Side-chain changes in an antibody Fv directed at an antibiotic biosynthesis monooxygenase

The surface covered by the antibody was a mostly helical patch on an antibiotic biosynthesis monooxygenase from Gammaproteobacteria, bordered by a loop on one side and strand residues on the other. All structures were predicted, and every binding outcome was computed from them rather than measured.

Target sequence: MMISVFAVMIAKAGKKQQVLEIARANLNTVRAEQGCHEYRLVEDASDAGAFQKKLGEESFAFIEQWESMVALEAHLTTPHMQAYAKNTKDLLEDSAIYVMQSAD

Starting Fv: VH: QVQLVESGGGLVKPGGSLRLSCVSSGFTEPFIFMSWVRQAPGGGLEWVANIDYSGKYTYYVDSVKGRFTSSRDNTKNSLFLQLNSLRAEDTGIYYCTRSNSYSFNWGQGTLVTVSS VL: DVVLTQSPLSLPVILGQPASISCRSSQSFVNPYGIIFLNWFQQRPGQSPRRLIYKASIRDSGVPERFSGSGSGTDFTLEISRVEAEDVGIYYCMQIYSSKYTFGQGTKVEIK

Here is the predicted structure of the unmutated complex.
């Protein structure tokens, strides 16, 4: 069953761009993983209007699609994700990970 | 029923070669790794090699790098380990394993003896 | 490289009493989701290993409730709340990190 992930990353004050640089460098490697169907970085849109609930100035998110829960967990065991976690741990204040499946 | 069946073990002299095989059956989910794990006589478990679900990435314990090569044949549900330049310390039972989020399965093992 | 150190290496136990096995990693395991890929295996005499615990604390299917795992960071524990005769064997912790497996040395559990 396809797995969707919305992963919000909350950087420490002034650190968002450093985290984004590390995340951007990892995108093509993740996209080449078996079972990765989507892996994108997003942030608050500018000028969206009053209805917008914001992620926050020091926040961004990953939008991800994985072929299965097994594919997602394999992704987490890769050397490049271990390196991402190590390189960002002191730059991030918090995260919120939403793992979701089809409700269709 | 899910099964992993190893074969190809035997007695070989130091410097010799063997090719181990593992045939899998009964699995309906993808795996994270298929692996080789060995156990010396009276000894503990030692990981030897991982191959990922795509078959593109292989990982080895340092003591076997350059001597052992793991590979897959997807059409036959088969995992292989080519053992070259064998040493006495490579003696042991070689297990095939298959892992994902929900299960970790072991075969019965195949014995490799490296002796003069 | 990661090293897993088990303690004790030999554990004589009394039937019906609790038993505890420690596993210490030389490195803390980190991923973005905070998942700890630490496993515990049991190998009974003459048998292939079977998994007891995965993700540090989750019992595998068919594993009796007397087995539990706990820990975080670098320190992990397998507990048997009341030892039974069938629990004799060698217990291994194993970690997945950087797409490699690392086993502890094993702990031999024997009835006194």
């Amino acid at each position: 069953m396809m797995i969707s992930v919305f992963a919000v990353m909350i950087a420490k004050a002034g650190k968002k761009q450093q985290v984004l640089e590390i995340a951007r460098a990892n995108l093509n490697t993740v996209r080449a993983e078996q079972g990765c169907h989507e892996y994108r970085l997003v942030e608050d849109a500018s000028d969206a209007g009053a209805f917008q609930k914001k992620l926050g100035e020091e926040s961004f998110a990953f939008i991800e699609q994985w072929e299965s829960m097994v594919a997602l967990e394999a992704h987490l065991t890769t050397p490049h994700m271990q390196a991402y976690a190590k390189n960002t741990k002191d730059l991030l204040e918090d995260s919120a990970i939403y793992v979701m499946q089809s409700a269709d | 029923q899910v099964q992993l069946v190893e074969s190809g073990g035997g007695l070989v002299k130091p410097g010799g070669s063997l090719r181990l095989s593992c045939v899998s059956s009964g699995f309906t989910e993808p795996f994270i790794f298929m692996s080789w794990v060995r156990q010396a006589p009276g000894g503990g478990l030692e990981w030897v090699a991982n191959i990922d679900y795509s078959g593109k990435y292989t990982y080895y314990v340092d003591s076997v790098k350059g001597r052992f090569t793991s590979s897959r044949d997807n059409t036959k549900n088969s995992l292989f380990l080519q053992l070259n330049s064998l040493r006495a310390e490579d003696t042991g039972i070689y297990y095939c394993t298959r892992s994902n989020s929900y299960s970790f399965n072991w075969g019965q093992g195949t014995l490799v003896t490296v002796s003069s | 490289d990661v090293v897993l150190t088990q303690s004790p290496l030999s554990l004589p136990v009394i039937l019906g009493q609790p038993a505890s096995i420690s596993c210490r990693s030389s490195q803390s395991f980190v991923n973005p989701y905070g998942i700890i890929f630490l496993n515990w295996f049991q190998q009974r005499p003459g048998q292939s290993p079977r998994r007891l615990i995965y993700k540090a604390s989750i019992r595998d299917s068919g594993v009796p409730e007397r087995f539990s795992g706990s820990g975080s960071g670098t320190d992990f524990t397998l507990e048997i709340s009341r030892v039974e005769a069938e629990d004799v064997g060698i217990y291994y912790c194993m970690q997945i990190y950087s797409s490699k497996y690392t086993f502890g040395q094993g702990t031999k559990v024997e009835i006194k």

Numbering was sequential along each chain. Antibody residues are labelled heavy or light, and unlabelled residues belong to the target. Each variant was made from, and compared with, the best design up to that point, called the template.

In the heavy S101H variant, predicted recognition of the target was much poorer. Heavy Ser101, in CDR-H3, had donated a hydrogen bond to Glu73 on a target helix, and with histidine the complex could not be modelled reliably. A bulky imidazole probably could not fit where the short hydroxyl had met the carboxylate.

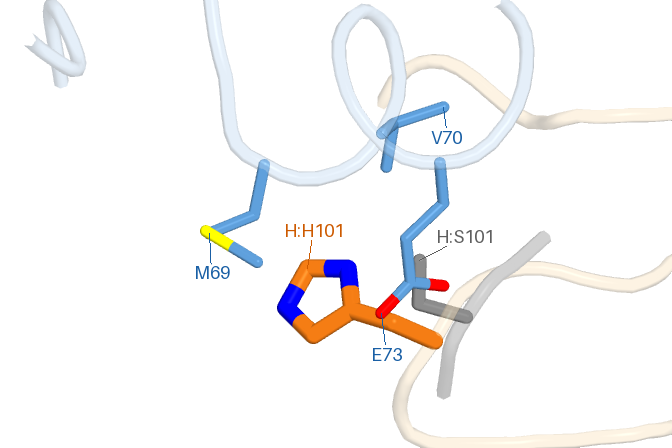
Heavy S101H near Met69, Val70 and Glu73, with the old side chain in gray, the new one in orange and target residues in blue. Each close-up shows one of several predicted models, with close polar atoms joined by dashes; the text goes by what most predictions agree on, which may be fewer bonds.

With light S99G, predicted binding deteriorated relative to the template. Light Ser99, in CDR-L3, had lain against Pro79 and made two hydrogen bonds to the Thr77 backbone, one from its own main chain and one from its side chain. The variant yielded no dependable binding geometry. Glycine lacks the hydroxyl and adds flexibility, either of which may have loosened this attachment.

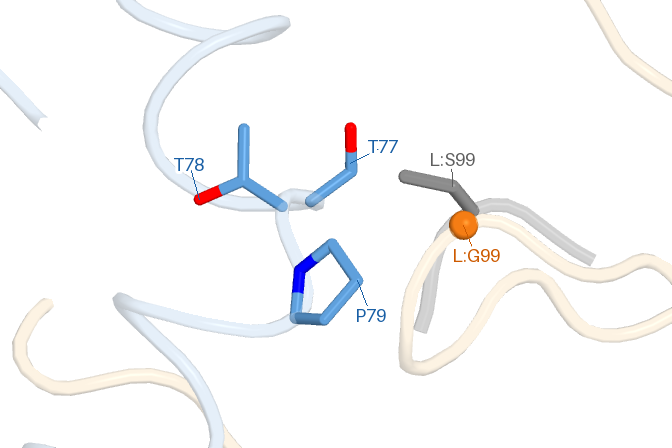
Light S99G beside Thr77, Thr78 and Pro79.

Much weaker binding was computed for heavy S54D. The CDR-H2 serine had rested against Gln34 in a target loop, whereas the placement of the aspartate variant was uncertain. Negative charge may have been unwelcome beside this loop, which also carries the acidic Glu33.

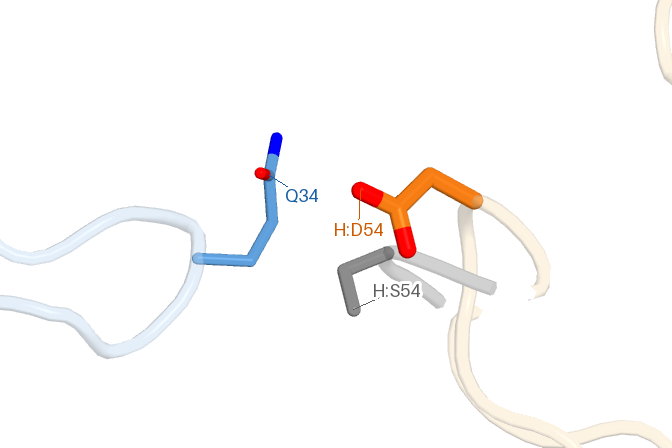
Heavy S54D near Gln34, with the variant laid onto the template's pose.

The light S99E variant was predicted to bind far more loosely than the template. No trustworthy arrangement replaced the serine's contacts with Thr77 and Pro79. Glutamate is longer and cannot donate a hydrogen bond from its charged side chain, so it was presumably a poor partner for a backbone carbonyl.

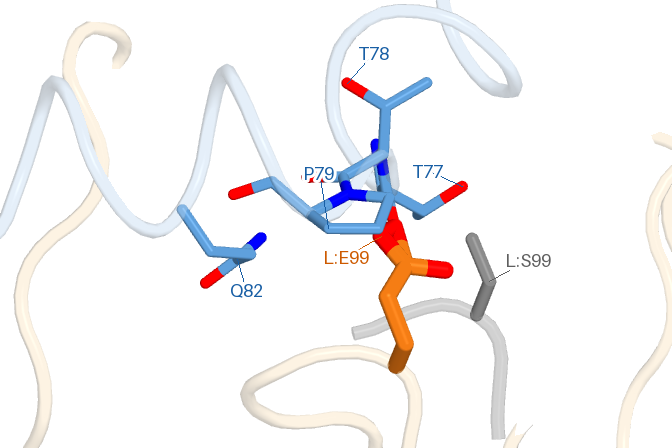
Light S99E with Thr77, Thr78, Pro79 and Gln82.

The light N31A variant was expected to bind more strongly than the template. The CDR-L1 asparagine had only grazed Leu76, Gln82 and Ala85, and alanine still brushed the last two. Next to it, light Pro32 gained contact with Leu76 and lost Tyr84, while light Tyr33 lost Leu72. Removing a polar amide that made no hydrogen bond to the target may have let the loop settle against this largely nonpolar surface. The variant became the template.

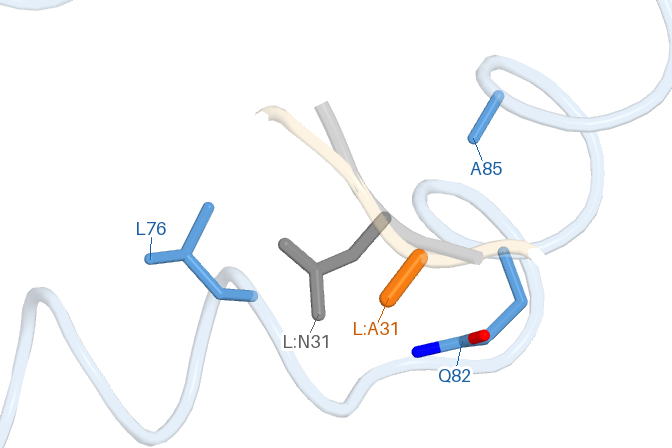
Light N31A near Leu76, Gln82 and Ala85.

For light F37L, the predicted effect on binding was negative. The CDR-L1 phenylalanine had covered Leu76 and Thr77, but leucine made only a glancing contact with Thr77. Hydrophobicity alone appeared insufficient, and the reach and flat face of the ring were probably needed to meet the helix.

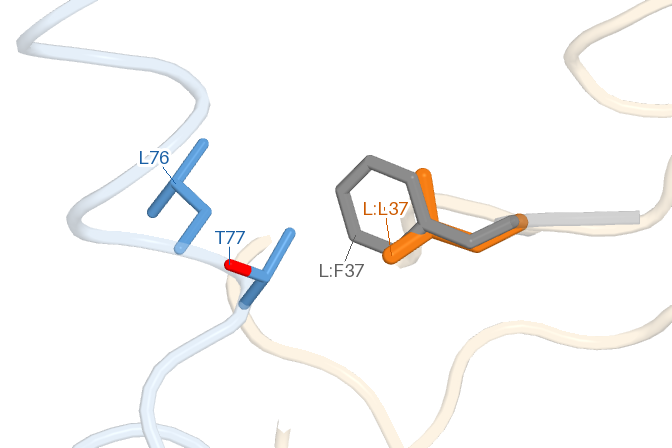
Light F37L opposite Leu76 and Thr77.

In the light Y33E variant, modelled recognition was poorer. In the template this CDR-L1 tyrosine reached Ala7, Met9, Leu76 and Ile97, while glutamate retained only the last two. New heavy-chain contacts, from heavy Phe33 to Thr77 and from heavy Tyr53 to Glu67 and Val70, did not compensate. The likely cost was the exchange of an aromatic ring for a charge among hydrophobic residues.

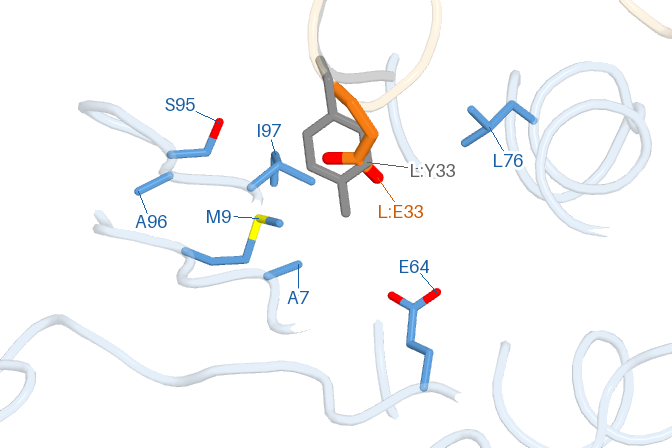
Light Y33E among target residues including Ala7, Met9, Glu64, Leu76 and Ile97.

With light Y97H, predicted binding persisted essentially unchanged. The CDR-L3 tyrosine had leaned on Gln82, and histidine kept that contact and added a hydrogen bond to the same residue. The new bond may merely have replaced one to water, or offset the smaller ring. The template kept its tyrosine.

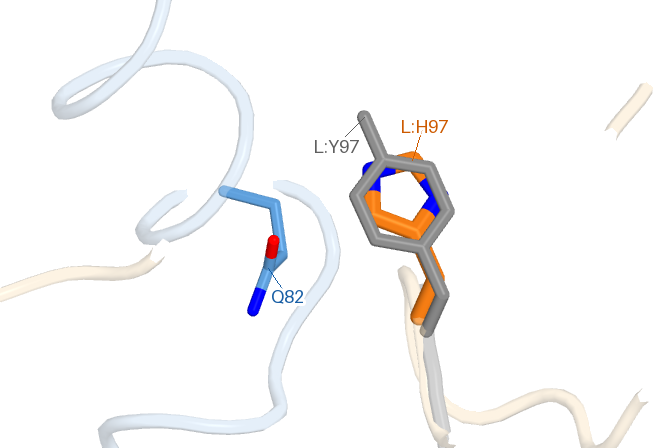
Light Y97H next to Gln82.

Much weaker binding was computed for light I96W. The CDR-L3 isoleucine had contacted Thr77 in the starting design, and the tryptophan variant could not be positioned on the target with confidence. The indole was probably too large for the space against the helix.

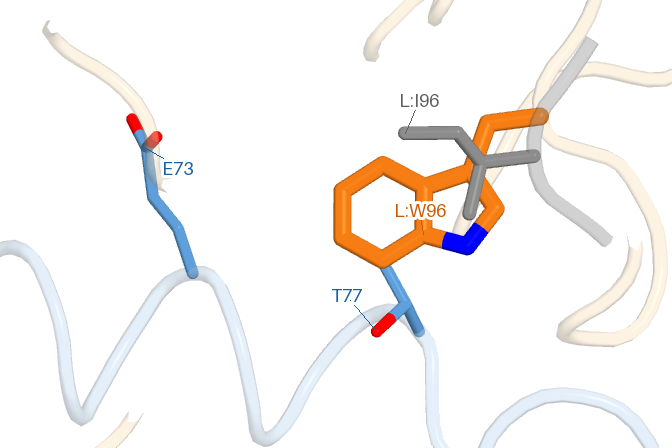
Light I96W near Glu73 and Thr77.

The heavy F31Y variant was predicted to bind more loosely than the template. The CDR-H1 phenylalanine had been at the fringe of Val70, but the antibody shifted and the tyrosine met Met1, Ile3 and Gln101, near the target's termini. Heavy Asp52 gained Val70 and heavy Tyr57 gained Gln34, while heavy Pro30 lost Val70 and heavy Ile32 lost Glu73 and Ala74. The new contacts seemed a poor exchange for the hold of CDR-H1 on the helix.

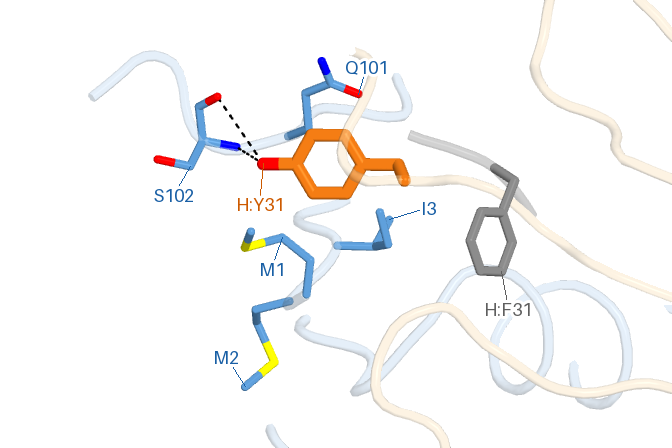
Heavy F31Y near Met1, Ile3 and Gln101, with the earlier antibody laid onto the new pose.

The heavy Y57N variant was expected to bind more strongly than the template. Neither tyrosine nor asparagine at this CDR-H2 position touched the target consistently, and the only other difference was that heavy Pro30 left Val70. The contacts therefore did not explain the gain, although an indirect effect on loop shape was possible. The change was carried forward.

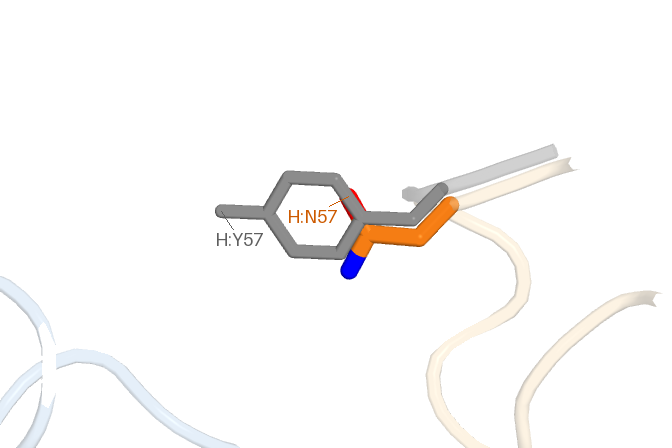
Heavy Y57N, with no target residue close enough to be drawn.

For light S98A, the predicted effect on binding was neutral. Serine and alanine at this CDR-L3 position both sat against Pro79, suggesting that the contact did not depend on the hydroxyl. The change was not retained.

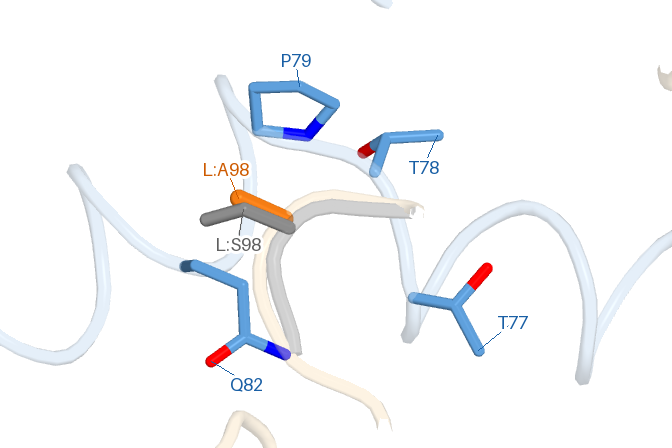
Light S98A beside Thr77, Thr78, Pro79 and Gln82.

In the light K100R variant, predicted recognition was intact, at about the template's level. Neither side chain at this CDR-L3 position had a stable target partner, and the positive charge was conserved, so the exchange probably altered little at the interface. Lysine was kept.

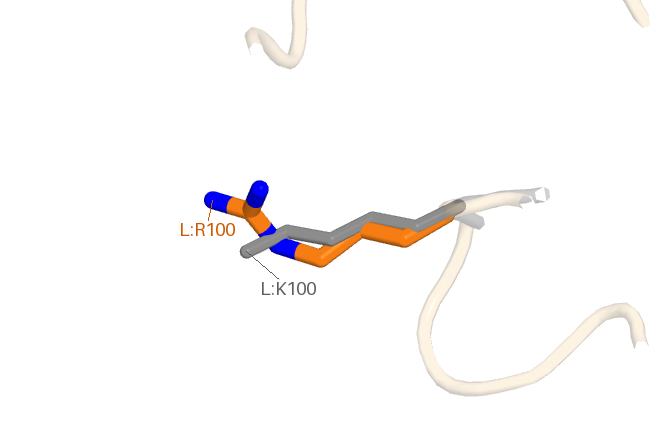
Light K100R, with no target residue within drawing range.

With heavy S54R, predicted binding improved. Arginine preserved the serine's contact with Gln34 and added a salt bridge to Glu67. Heavy Tyr53 also gained a hydrogen bond to Glu67, heavy Ile32 reached Val70 and heavy Phe33 reached Thr77, while light Tyr33 lost Met9. Together with the aspartate result, this suggested that the acidic surroundings favored a long, positive side chain. The variant became the template.

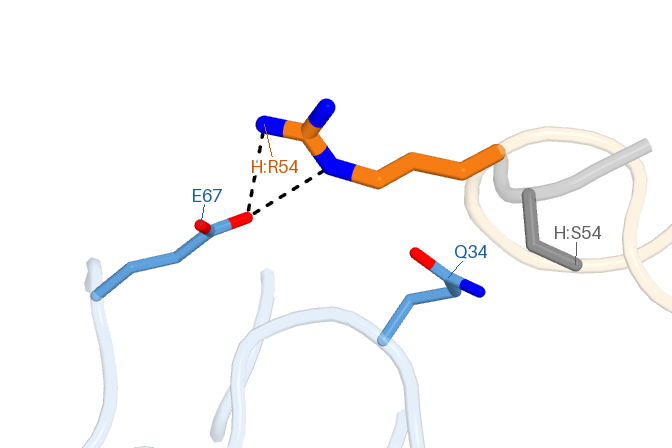
Heavy S54R with Gln34 and Glu67.

Much weaker binding was computed for light S99G when it was repeated on this template. Both hydrogen bonds to Thr77 disappeared, leaving glycine only marginally in touch with Thr77 and Pro79. The losses extended across the interface: heavy Ile32 left Val70, heavy Phe33 left Thr77, and heavy Lys56 lost a hydrogen bond to the Ala32 backbone. The serine thus appeared to help seat both chains.

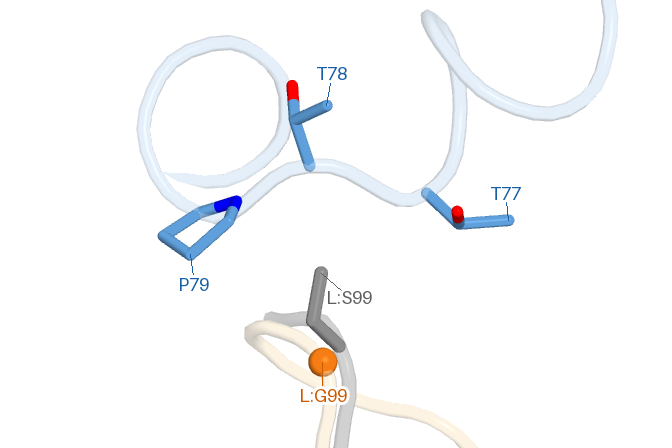
Light S99G on the later template, beside Thr77, Thr78 and Pro79.

The heavy Y53R variant was predicted to bind far more loosely than the template. The CDR-H2 tyrosine had spanned Gln34, Val70, Ala71 and Ala74 while hydrogen bonding to Glu67. Arginine kept Gln34 and formed a salt bridge with Glu67, but gave up the three nonpolar contacts. Heavy Arg54 lost its own bridge to Glu67, heavy Phe33 lost Thr77, and heavy Lys56 lost its bond to Ala32. The adjacent arginines probably competed for one carboxylate, so the ring's packing was sacrificed for no additional salt bridge.

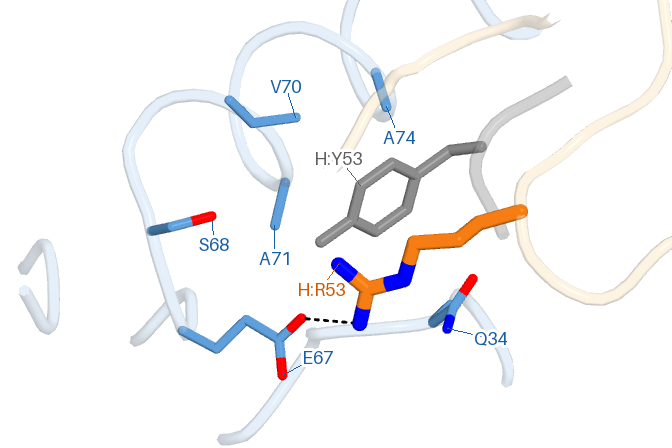
Heavy Y53R among Gln34, Glu67, Val70, Ala71 and Ala74.

The light S99L variant was expected to bind much less strongly than the template. Leucine retained the main-chain hydrogen bond to Thr77 and lay against Thr77, Thr78 and Pro79, but could not supply the side-chain bond. Heavy Ile32 lost Glu73, heavy Phe33 lost Thr77, and the bridge from heavy Arg54 to Glu67 broke. As with glycine and glutamate, the result pointed to a need for a small hydrogen-bond donor, which extra bulk did not replace.

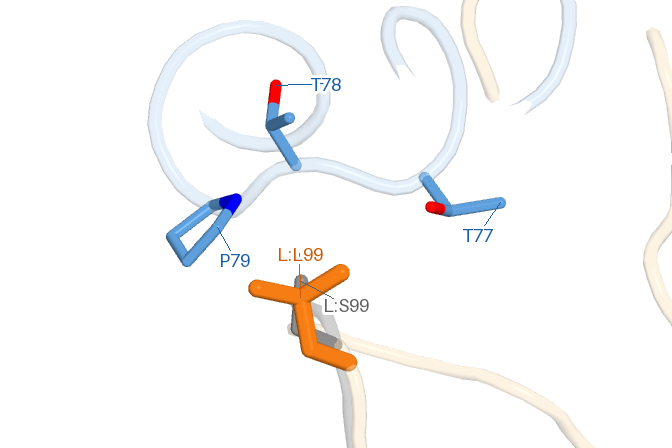
Light S99L against Thr77, Thr78 and Pro79.

The best design overall combined light N31A, heavy Y57N and heavy S54R. It was predicted to bind far better than the starting Fv, with moderate confidence in the modelled interface.

Final Fv: VH: QVQLVESGGGLVKPGGSLRLSCVSSGFTEPFIFMSWVRQAPGGGLEWVANIDYRGKNTYYVDSVKGRFTSSRDNTKNSLFLQLNSLRAEDTGIYYCTRSNSYSFNWGQGTLVTVSS VL: DVVLTQSPLSLPVILGQPASISCRSSQSFVAPYGIIFLNWFQQRPGQSPRRLIYKASIRDSGVPERFSGSGSGTDFTLEISRVEAEDVGIYYCMQIYSSKYTFGQGTKVEIK

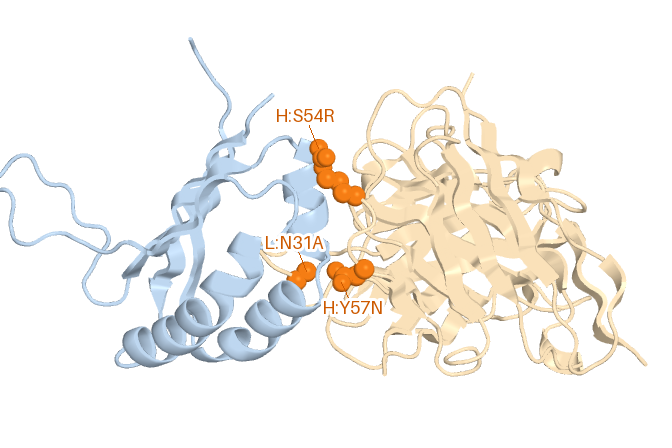
The final complex, with the target in pale blue, the antibody in pale orange and the side chains that differ from the start as orange spheres.

Taken together, the predictions favored a binder that covered the helix from Val70 to Thr77 with close-fitting nonpolar groups and secured it with short polar contacts. Serine was preferred at light 99, for the Thr77 backbone, and at heavy 101, for Glu73, which also paired with light Lys55. Aromatic rings were favored at heavy 53, over Val70, Ala71 and Ala74, at light 37, over Leu76 and Thr77, and at light 33, where tyrosine met Leu76 and Ile97 and, in the final model, hydrogen bonded to Glu64. Glu67 was best served by arginine at heavy 54 alongside the tyrosine at heavy 53. Alanine was favored at light 31 and, for unclear reasons, asparagine at heavy 57, while light 97, 98 and 100 each tolerated the one conservative change tried.

The predictions disfavored acidic side chains at heavy 54 and light 33, every tested replacement of light Ser99, added bulk at heavy 101 or light 96, leucine at light 37 and tyrosine at heavy 31. They also argued against trading a well-packed ring for a charge whose target partner was already engaged.